Nanobody substitutions at a tyrosine kinase surface

The target is a non-specific protein-tyrosine kinase, or possibly one domain of it, from an unclassified Candidatus Omnitrophota bacterium.

Target sequence: MVIQKIGDSKVDPRIVTYFDPKALISEQYKILRTNVLSANAKRPLKTLVITSSLHSEGKTITALNLAMAIAQSTQKPKVLLIDADMRRGRVARYLGVEQKTGLTEILTEKADPSQTLFHIDIENLTFLSSGAVAENPAELLASDGMQRLLADMKTQFDHVIIDTPPIISVTDSGIIGALADGVLLVIQAGRTQRGIVQRATELLEQAHCKTIGHVLTNIEYHLPEYIYRYL

Starting binder, a 120-residue nanobody (VHH): QVKLQQSGGGLVQPGGSLRLSCAASESIANARSVGWYRQAPGNQRELVATILLIGNTNYADSVKGRFTISRDNAKNTVYLQMNNLEPGDTAVYYCNLERWKGYGRYYSYWGQGTQVTVSS

Predicted starting complex, target first:
């Protein structure tokens, strides 16, 4: 093992794929996995950005469950989940991990991947937390350093999933989404107004992102209710 | 400075086997990559095999299925097991270690080279 393993973490119960991979809800994330991975007809999907229109629409829960579902494939692909929300990153919190160094420290030259990447009890699923709250997240994400980090991680992992802030709030997800093979827009069903979803889609188009689909989540646990991929 | 000391190599008949070793003066456990390159006379140095940070391996197409890279982190040593050798494998083999220099750059360290000759 060349990277840190964190044992005995208290994973959030909403990460259903971690606790019960065969549950009905976990099977829905496996369907999402199939739809997302098949969306790039020309080559296997390498990089996927996860964003939402607004806060609290279930994007981070979706990103975590999707990354775990991909890692649980019979081929056991090597998966990296990057928490690129250097403003309100919650990946480490949902994993029950106290990880103080992450993406911020890499992009500010205070750490490197050998010091920041970690896994829990899933050997083929690796995480990079957001690290400390960054003062200039959009500038860091637009930097040559971020592009070099992504290029490097693509040589080491089969899939790189990138959790990002909501597209309406800040430019972060658009910056990274333009570099990715696809973007997945998470929408809380029955709560997020149609006009806001239209605006989020327009912002992604303006940023030159390839939106490969939408995930509709329910209010209670931010679980997929419906997968829409006609984009 | 990281020093890479190579051993192994030599003369072998086609179909034979050799095992190359490369001992590092510092830890290889957290290296960005460790690996082997080779250079035949008149050619450029080419990649043979690497082990990346998370443990996954890459091989040149010409050696897949015949060569196996491995490491012993406790001994800071990387190995290349070379089976079913062919005359085209004749080259000087170099051990390589890459370490993070700071964001965006890598230090690249090289061993002294080990001659492998496959004579028909």
């Amino acid at each position: 093992m060349v990277i840190q393993k964190i044992g005995d973490s208290k994973v959030d119960p909403r990460i259903v794929t971690y606790f019960d991979p065969k549950a009905l809800i976990s099977e829905q994330y496996k369907i999402l996995r199939t739809n997302v991975l098949s969306a790039n007809a020309k080559r296997p999907l390498k990089t996927l950005v996860i964003t939402s229109s607004l806060h609290s629409e279930g994007k981070t829960i979706t990103a975590l469950n999707l990354a775990m579902a991909i890692a649980q494939s019979t081929q056991k692909p090597k998966v990296l989940l990057i928490d690129a929300d250097m403003r309100r990153g919650r990946v480490a919190r949902y994993l029950g991990v106290e990880q103080k160094t992450g993406l911020t420290e890499i992009l500010t030259e205070k750490a490197d991947p050998s010091q920041t990447l970690f896994h829990i009890d899933i050997e083929n699923l690796t995480f990079l937390s957001s690290g400390a709250v960054a003062e200039n997240p959009a500038e860091l994400l637009a930097s040559d350093g971020m592009q070099r980090l992504l290029a490097d991680m693509k040589t080491q992992f089969d899939h790189v999933i990138i959790d990002t802030p909501p597209i309406i709030s800040v430019t972060d997800s658009g910056i990274i989404g333009a570099l990715a093979d696809g973007v997945l827009l998470v929408i809380q069903a029955g709560r997020t107004q149609r006009g806001i979803v239209q605006r989020a889609t327009e912002l992604l188009e303006q940023a030159h992102c390839k939106t490969i689909g939408h995930v509709l989540t329910n209010i209670e646990y931010h679980l997929p209710e419906y997968i829409y991929r006609y984009l | 400075q990281v020093k890479l000391q190579q051993s192994g190599g030599g003369l072998v008949q086609p179909g034979g086997s050799l095992r190359l070793s490369c001992a590092a003066s510092e830890s290889i456990a957290n290296a960005r990559s460790v690996g082997w390159y080779r250079q035949a006379p008149g050619n450029q140095r080419e990649l043979v095999a690497t082990i990346l940070l998370i443990g996954n391996t890459n091989y040149a197409d010409s050696v897949k299925g015949r060569f196996t890279i491995s490491r012993d982190n406790a001994k800071n040593t990387v190995y290349l097991q070379m089976n079913n050798l062919e005359p085209g494998d004749t080259a000087v083999y170099y051990c390589n270690l890459e370490r993070w220099k700071g964001y965006g750059r890598y230090y690249s360290y090289w061993g002294q080279g080990t001659q492998v000759t496959v004579s028909s």

Residues are numbered sequentially along each chain, not by an antibody scheme. At the start, the binder's CDR2 lies against target Val2, Ile3, Lys78, Pro113, Ser114, Gln156 and Phe157. In CDR1, Asn30 touches target Ser114 and Arg32 forms a salt bridge with target Asp152. In CDR3, Trp100 rests on target Asp112 and Pro113, and Tyr103 on target Glu109 and Gly145.

All structures and outcomes here are computed, not measured. Each trial makes substitutions in the reference, the best binder so far, and is compared with it.

1. Leu52His probably leaves the binder holding the target far less tightly. Leu52 in CDR2 lies against target Gln156, and with histidine no reliable complex is predicted. A flat, more polar ring may be a poor replacement for leucine's packing.

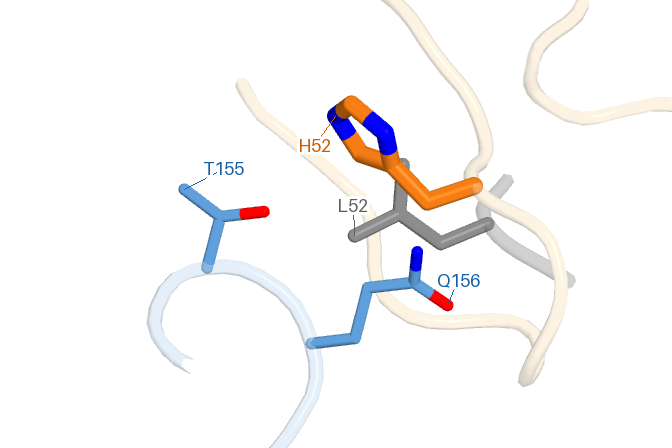
Leu52His near target Thr155 and Gln156, with the old side chain gray, the new one orange and target residues blue. Here and below, any dashes link polar atoms that lie close in one sampled model; the discussion ignores those that don't recur across predictions.

2. With Leu53Ile, the binder is predicted to underperform the reference. Leu53 in CDR2 touches target Val2, Ile3, Pro113 and Ser114. Isoleucine adds a backbone hydrogen bond to target Gln156 but loses Pro113, suggesting that branching next to the backbone fits this surface less well.

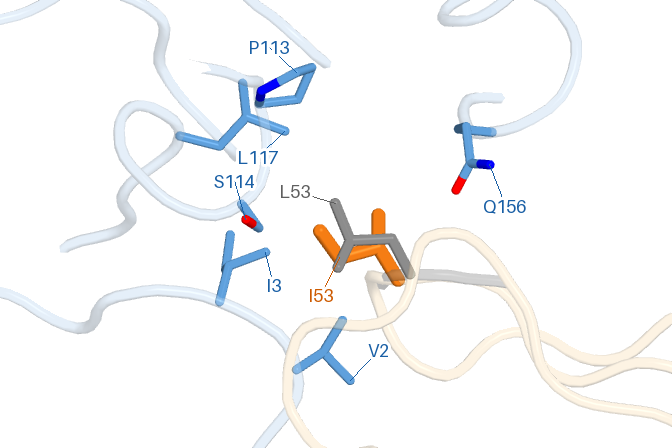
Leu53Ile with target Val2, Ile3, Pro113, Ser114 and Gln156.

3. Tyr106Phe may render the binder about as potent as the reference in predicted binding. Tyr106 in CDR3 only grazes target Asp152, and phenylalanine makes no lasting contact, so the hydroxyl seems to contribute little. The reference keeps tyrosine.

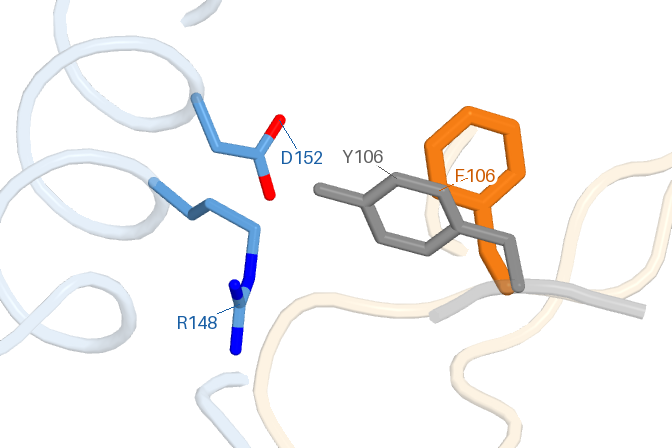
Tyr106Phe with target Arg148 and Asp152.

4. Tyr106Asn is expected to leave binding about as tight as before. Asparagine also has no stable contact with the target, which suggests that the ring is dispensable too. The reference is unchanged.

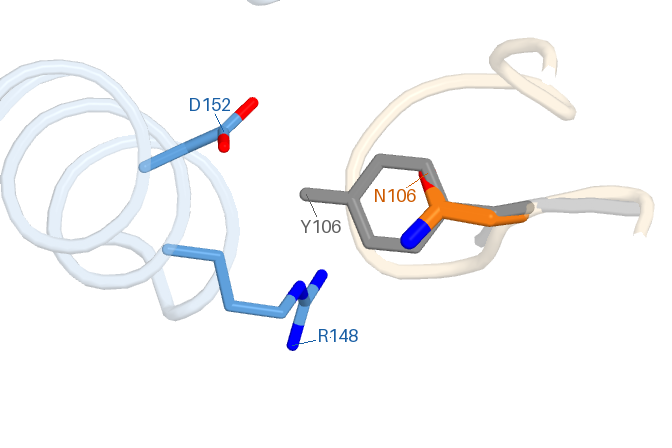
Tyr106Asn with target Arg148 and Asp152.

5. With Asn30Asp/Leu53Val, the binder is predicted to fall far below the reference. The original residues both touch target Ser114, and the variant has no dependable placement. Valine may be too short for leucine's nonpolar contacts, or the new charge may be unwelcome; the trial cannot separate the two.

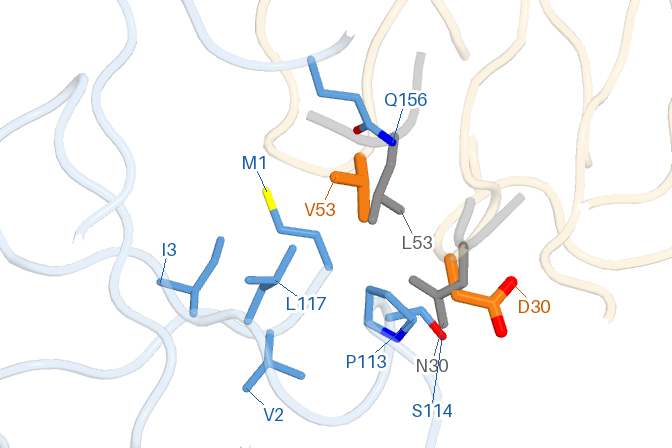
Asn30Asp/Leu53Val with target Val2, Ile3, Pro113 and Ser114.

6. Tyr103Trp gives about the same computed binding potency as the reference. Tryptophan keeps the contacts with target Glu109 and Gly145, adds a hydrogen bond to Glu109 and reaches target Arg148. The contacts do not explain why this brings no gain, and tyrosine stays.

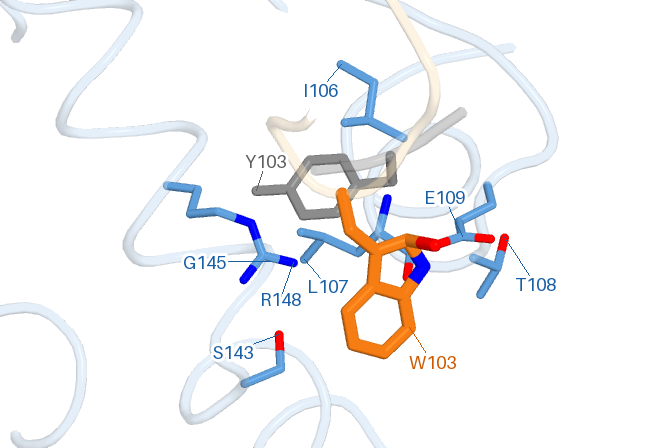
Tyr103Trp with target Glu109, Gly145 and Arg148.

7. Leu53Thr is predicted to leave binding much weaker. Leucine's contacts around target Ile3 and Pro113 give way to an uncertain binding mode. Threonine is branched like isoleucine but smaller and polar, so the position appears to need nonpolar bulk.

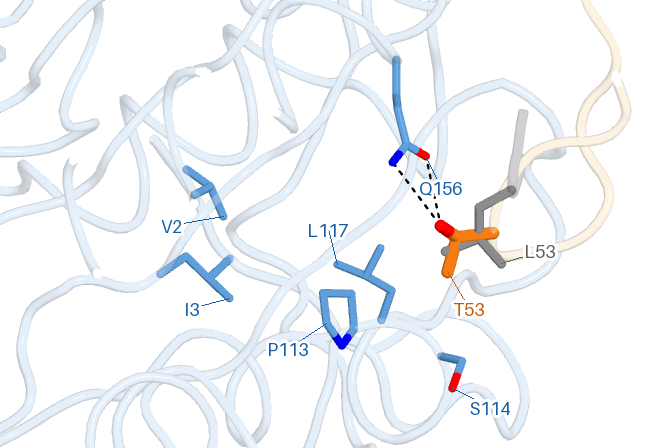
Leu53Thr with target Val2, Ile3, Pro113 and Ser114.

8. With Ile28Val/Ile54Ala, the binder is predicted to outperform the reference, and it becomes the new one. Position 28 in CDR1 makes no lasting contact with either side chain. In CDR2, Ile54 lies against target Lys78 and Phe157; alanine keeps Phe157 and forms a backbone hydrogen bond to Lys78, while binder Leu53 loses target Val2 and Pro113. The smaller side chain may let the loop settle differently, although neither substitution is tested alone.

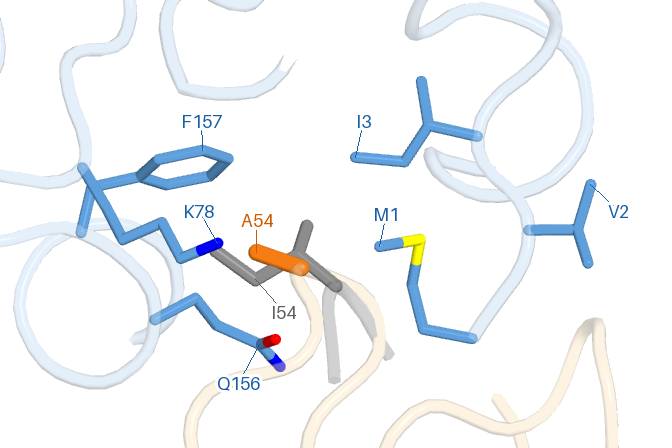
Ile54Ala with target Lys78, Gln156 and Phe157.

9. Arg32Ser/Gly55Ser is expected to render the binder far less potent than the reference. Arg32 pairs with target Asp152 and has a backbone hydrogen bond to target Gln156, whereas Gly55 in CDR2 just brushes target Met1. The variant cannot be placed with confidence. Losing the salt bridge is a plausible cause, but so is losing glycine's backbone freedom.

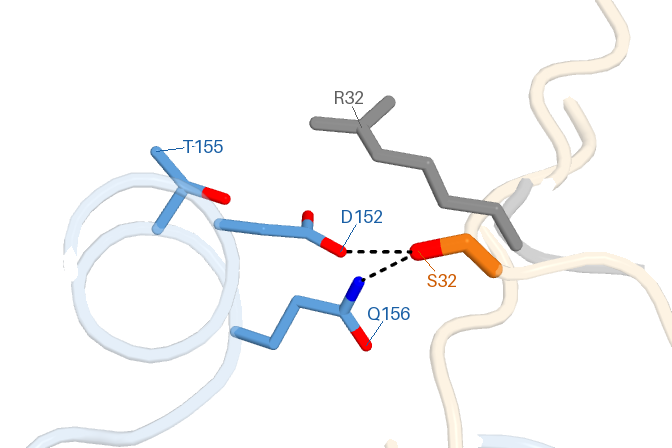
Arg32Ser with target Asp152, Thr155 and Gln156.

10. Leu53Arg/Tyr103Asn leaves the modelled binding far weaker. In the reference, Leu53 touches target Met1 and Ser114, and Tyr103 lies on target Leu107, Glu109 and Gly145. No convincing complex emerges for the variant. Charge at a nonpolar position, loss of the ring, or both could be responsible.

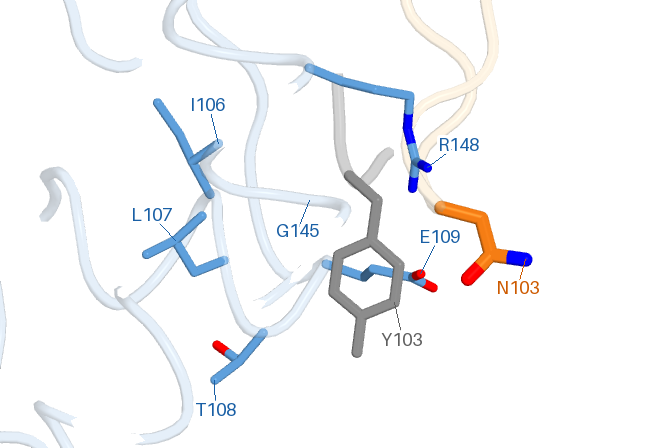
Tyr103Asn, laid onto the earlier design's pose, with target Leu107, Glu109, Gly145 and Arg148.

11. With Tyr103Asp, the binder is predicted to outperform the reference, and the substitution is carried forward. Aspartate gives up packing against target Leu107 and Glu109 but keeps Gly145. A salt bridge replaces the backbone hydrogen bond to target Arg148, and the main chain bonds to that of target Leu149. Binder Trp100 also gains contact with target Gln156. These gains seem to outweigh the nearby negative charge of Glu109.

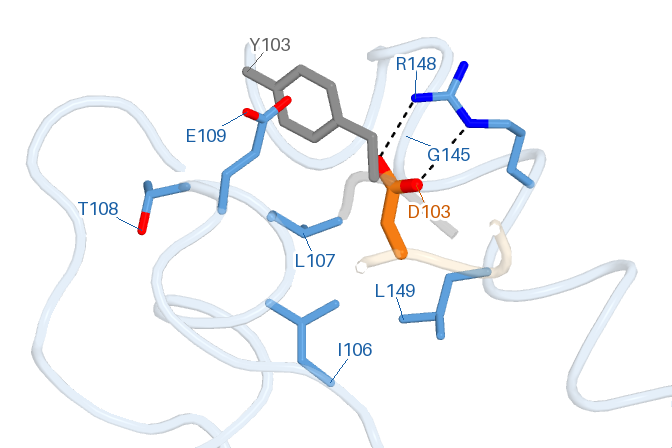
Tyr103Asp with target Glu109, Gly145, Arg148 and Leu149.

12. Leu53Phe is expected to render the binder more potent, and this variant becomes the reference. Phenylalanine exchanges leucine's contacts with target Met1 and Ile3 for target Leu117, keeping the backbone hydrogen bond to target Gln156. Binder Arg32 regains its own backbone bond to Gln156, and binder Asn56 gains a hydrogen bond to target Asp158. The larger nonpolar side chain may seat the neighboring loops better.

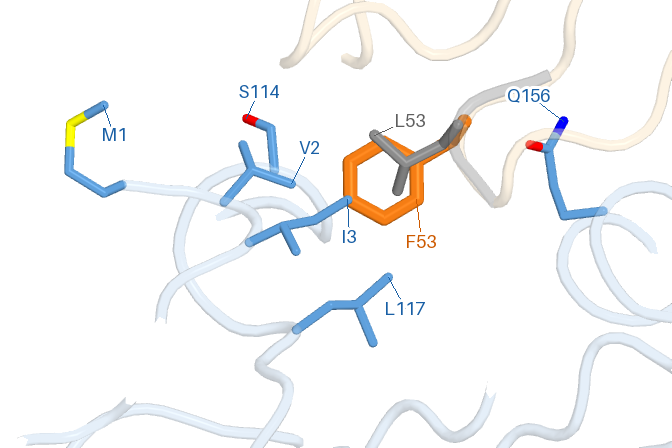
Leu53Phe with target Met1, Ile3, Leu117 and Gln156.

13. Arg32Tyr is predicted to leave the binder holding the target far less tightly. Tyrosine cannot reproduce arginine's salt bridge with target Asp152, and no reliable bound arrangement is found. This single substitution shows that Arg32 matters in its own right, probably through its charge.

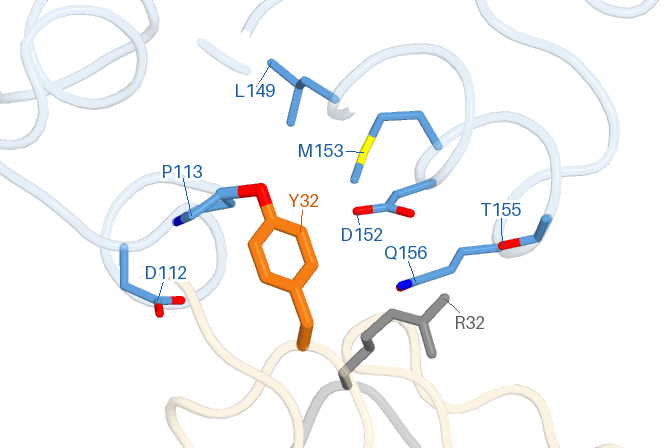
Arg32Tyr with target Asp152, Met153 and Gln156.

14. With Leu52Ile/Asp103Gly, the binder is predicted to underperform the reference by a wide margin. Ile52 still touches target Gln156. Gly103 makes backbone hydrogen bonds to target Ile106 and Arg148, but the salt bridge and the bond to target Leu149 are gone. Binder Arg32 and Phe53 gain some packing, while the links from binder Arg32, Ala54 and Asn56 to target Gln156, Lys78 and Asp158, respectively, disappear. The lost charge pair is a likely contributor, though Leu52Ile may share the blame.

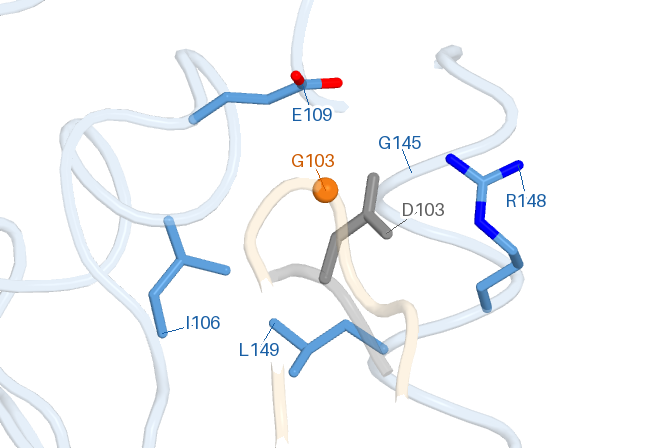
Asp103Gly with target Ile106, Arg148 and Leu149.

The best design is that of trial 12, carrying Ile28Val/Leu53Phe/Ile54Ala/Tyr103Asp. It is predicted to bind far better than the starting nanobody, with a confidently modelled interface.

Final sequence: QVKLQQSGGGLVQPGGSLRLSCAASESVANARSVGWYRQAPGNQRELVATILFAGNTNYADSVKGRFTISRDNAKNTVYLQMNNLEPGDTAVYYCNLERWKGDGRYYSYWGQGTQVTVSS

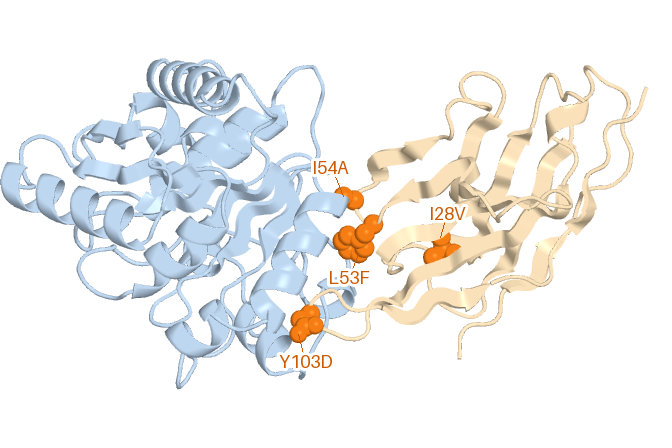
The whole final complex, with the target pale blue, the binder pale orange and side chains that differ from the start as orange spheres.

The predictions favor a binder that matches the target's charges: Arg32 opposite target Asp152 and Asp103 opposite target Arg148, with binder Arg105 pairing with target Glu109 nearby. Binder Trp100, never substituted here, spans target Asp112 to Ser114, Met153 and Gln156, and hydrogen bonds to Asp152. In CDR2, they favor leucine at 52 against target Gln156 and a large nonpolar side chain at 53, best of those tried being phenylalanine against target Leu117. Binder Asn56 supplies a hydrogen bond to target Asp158. Alanine at 54 suits target Lys78 and Phe157, though its benefit is seen only together with binder Val28.

The predictions argue against replacing binder Arg32, placing histidine at 52, or putting β-branched or polar residues at 53. Glycine at 103 is suspect on the evidence of a paired substitution. Enlarging the ring at 103 or changing the peripheral Tyr106 brings no predicted gain.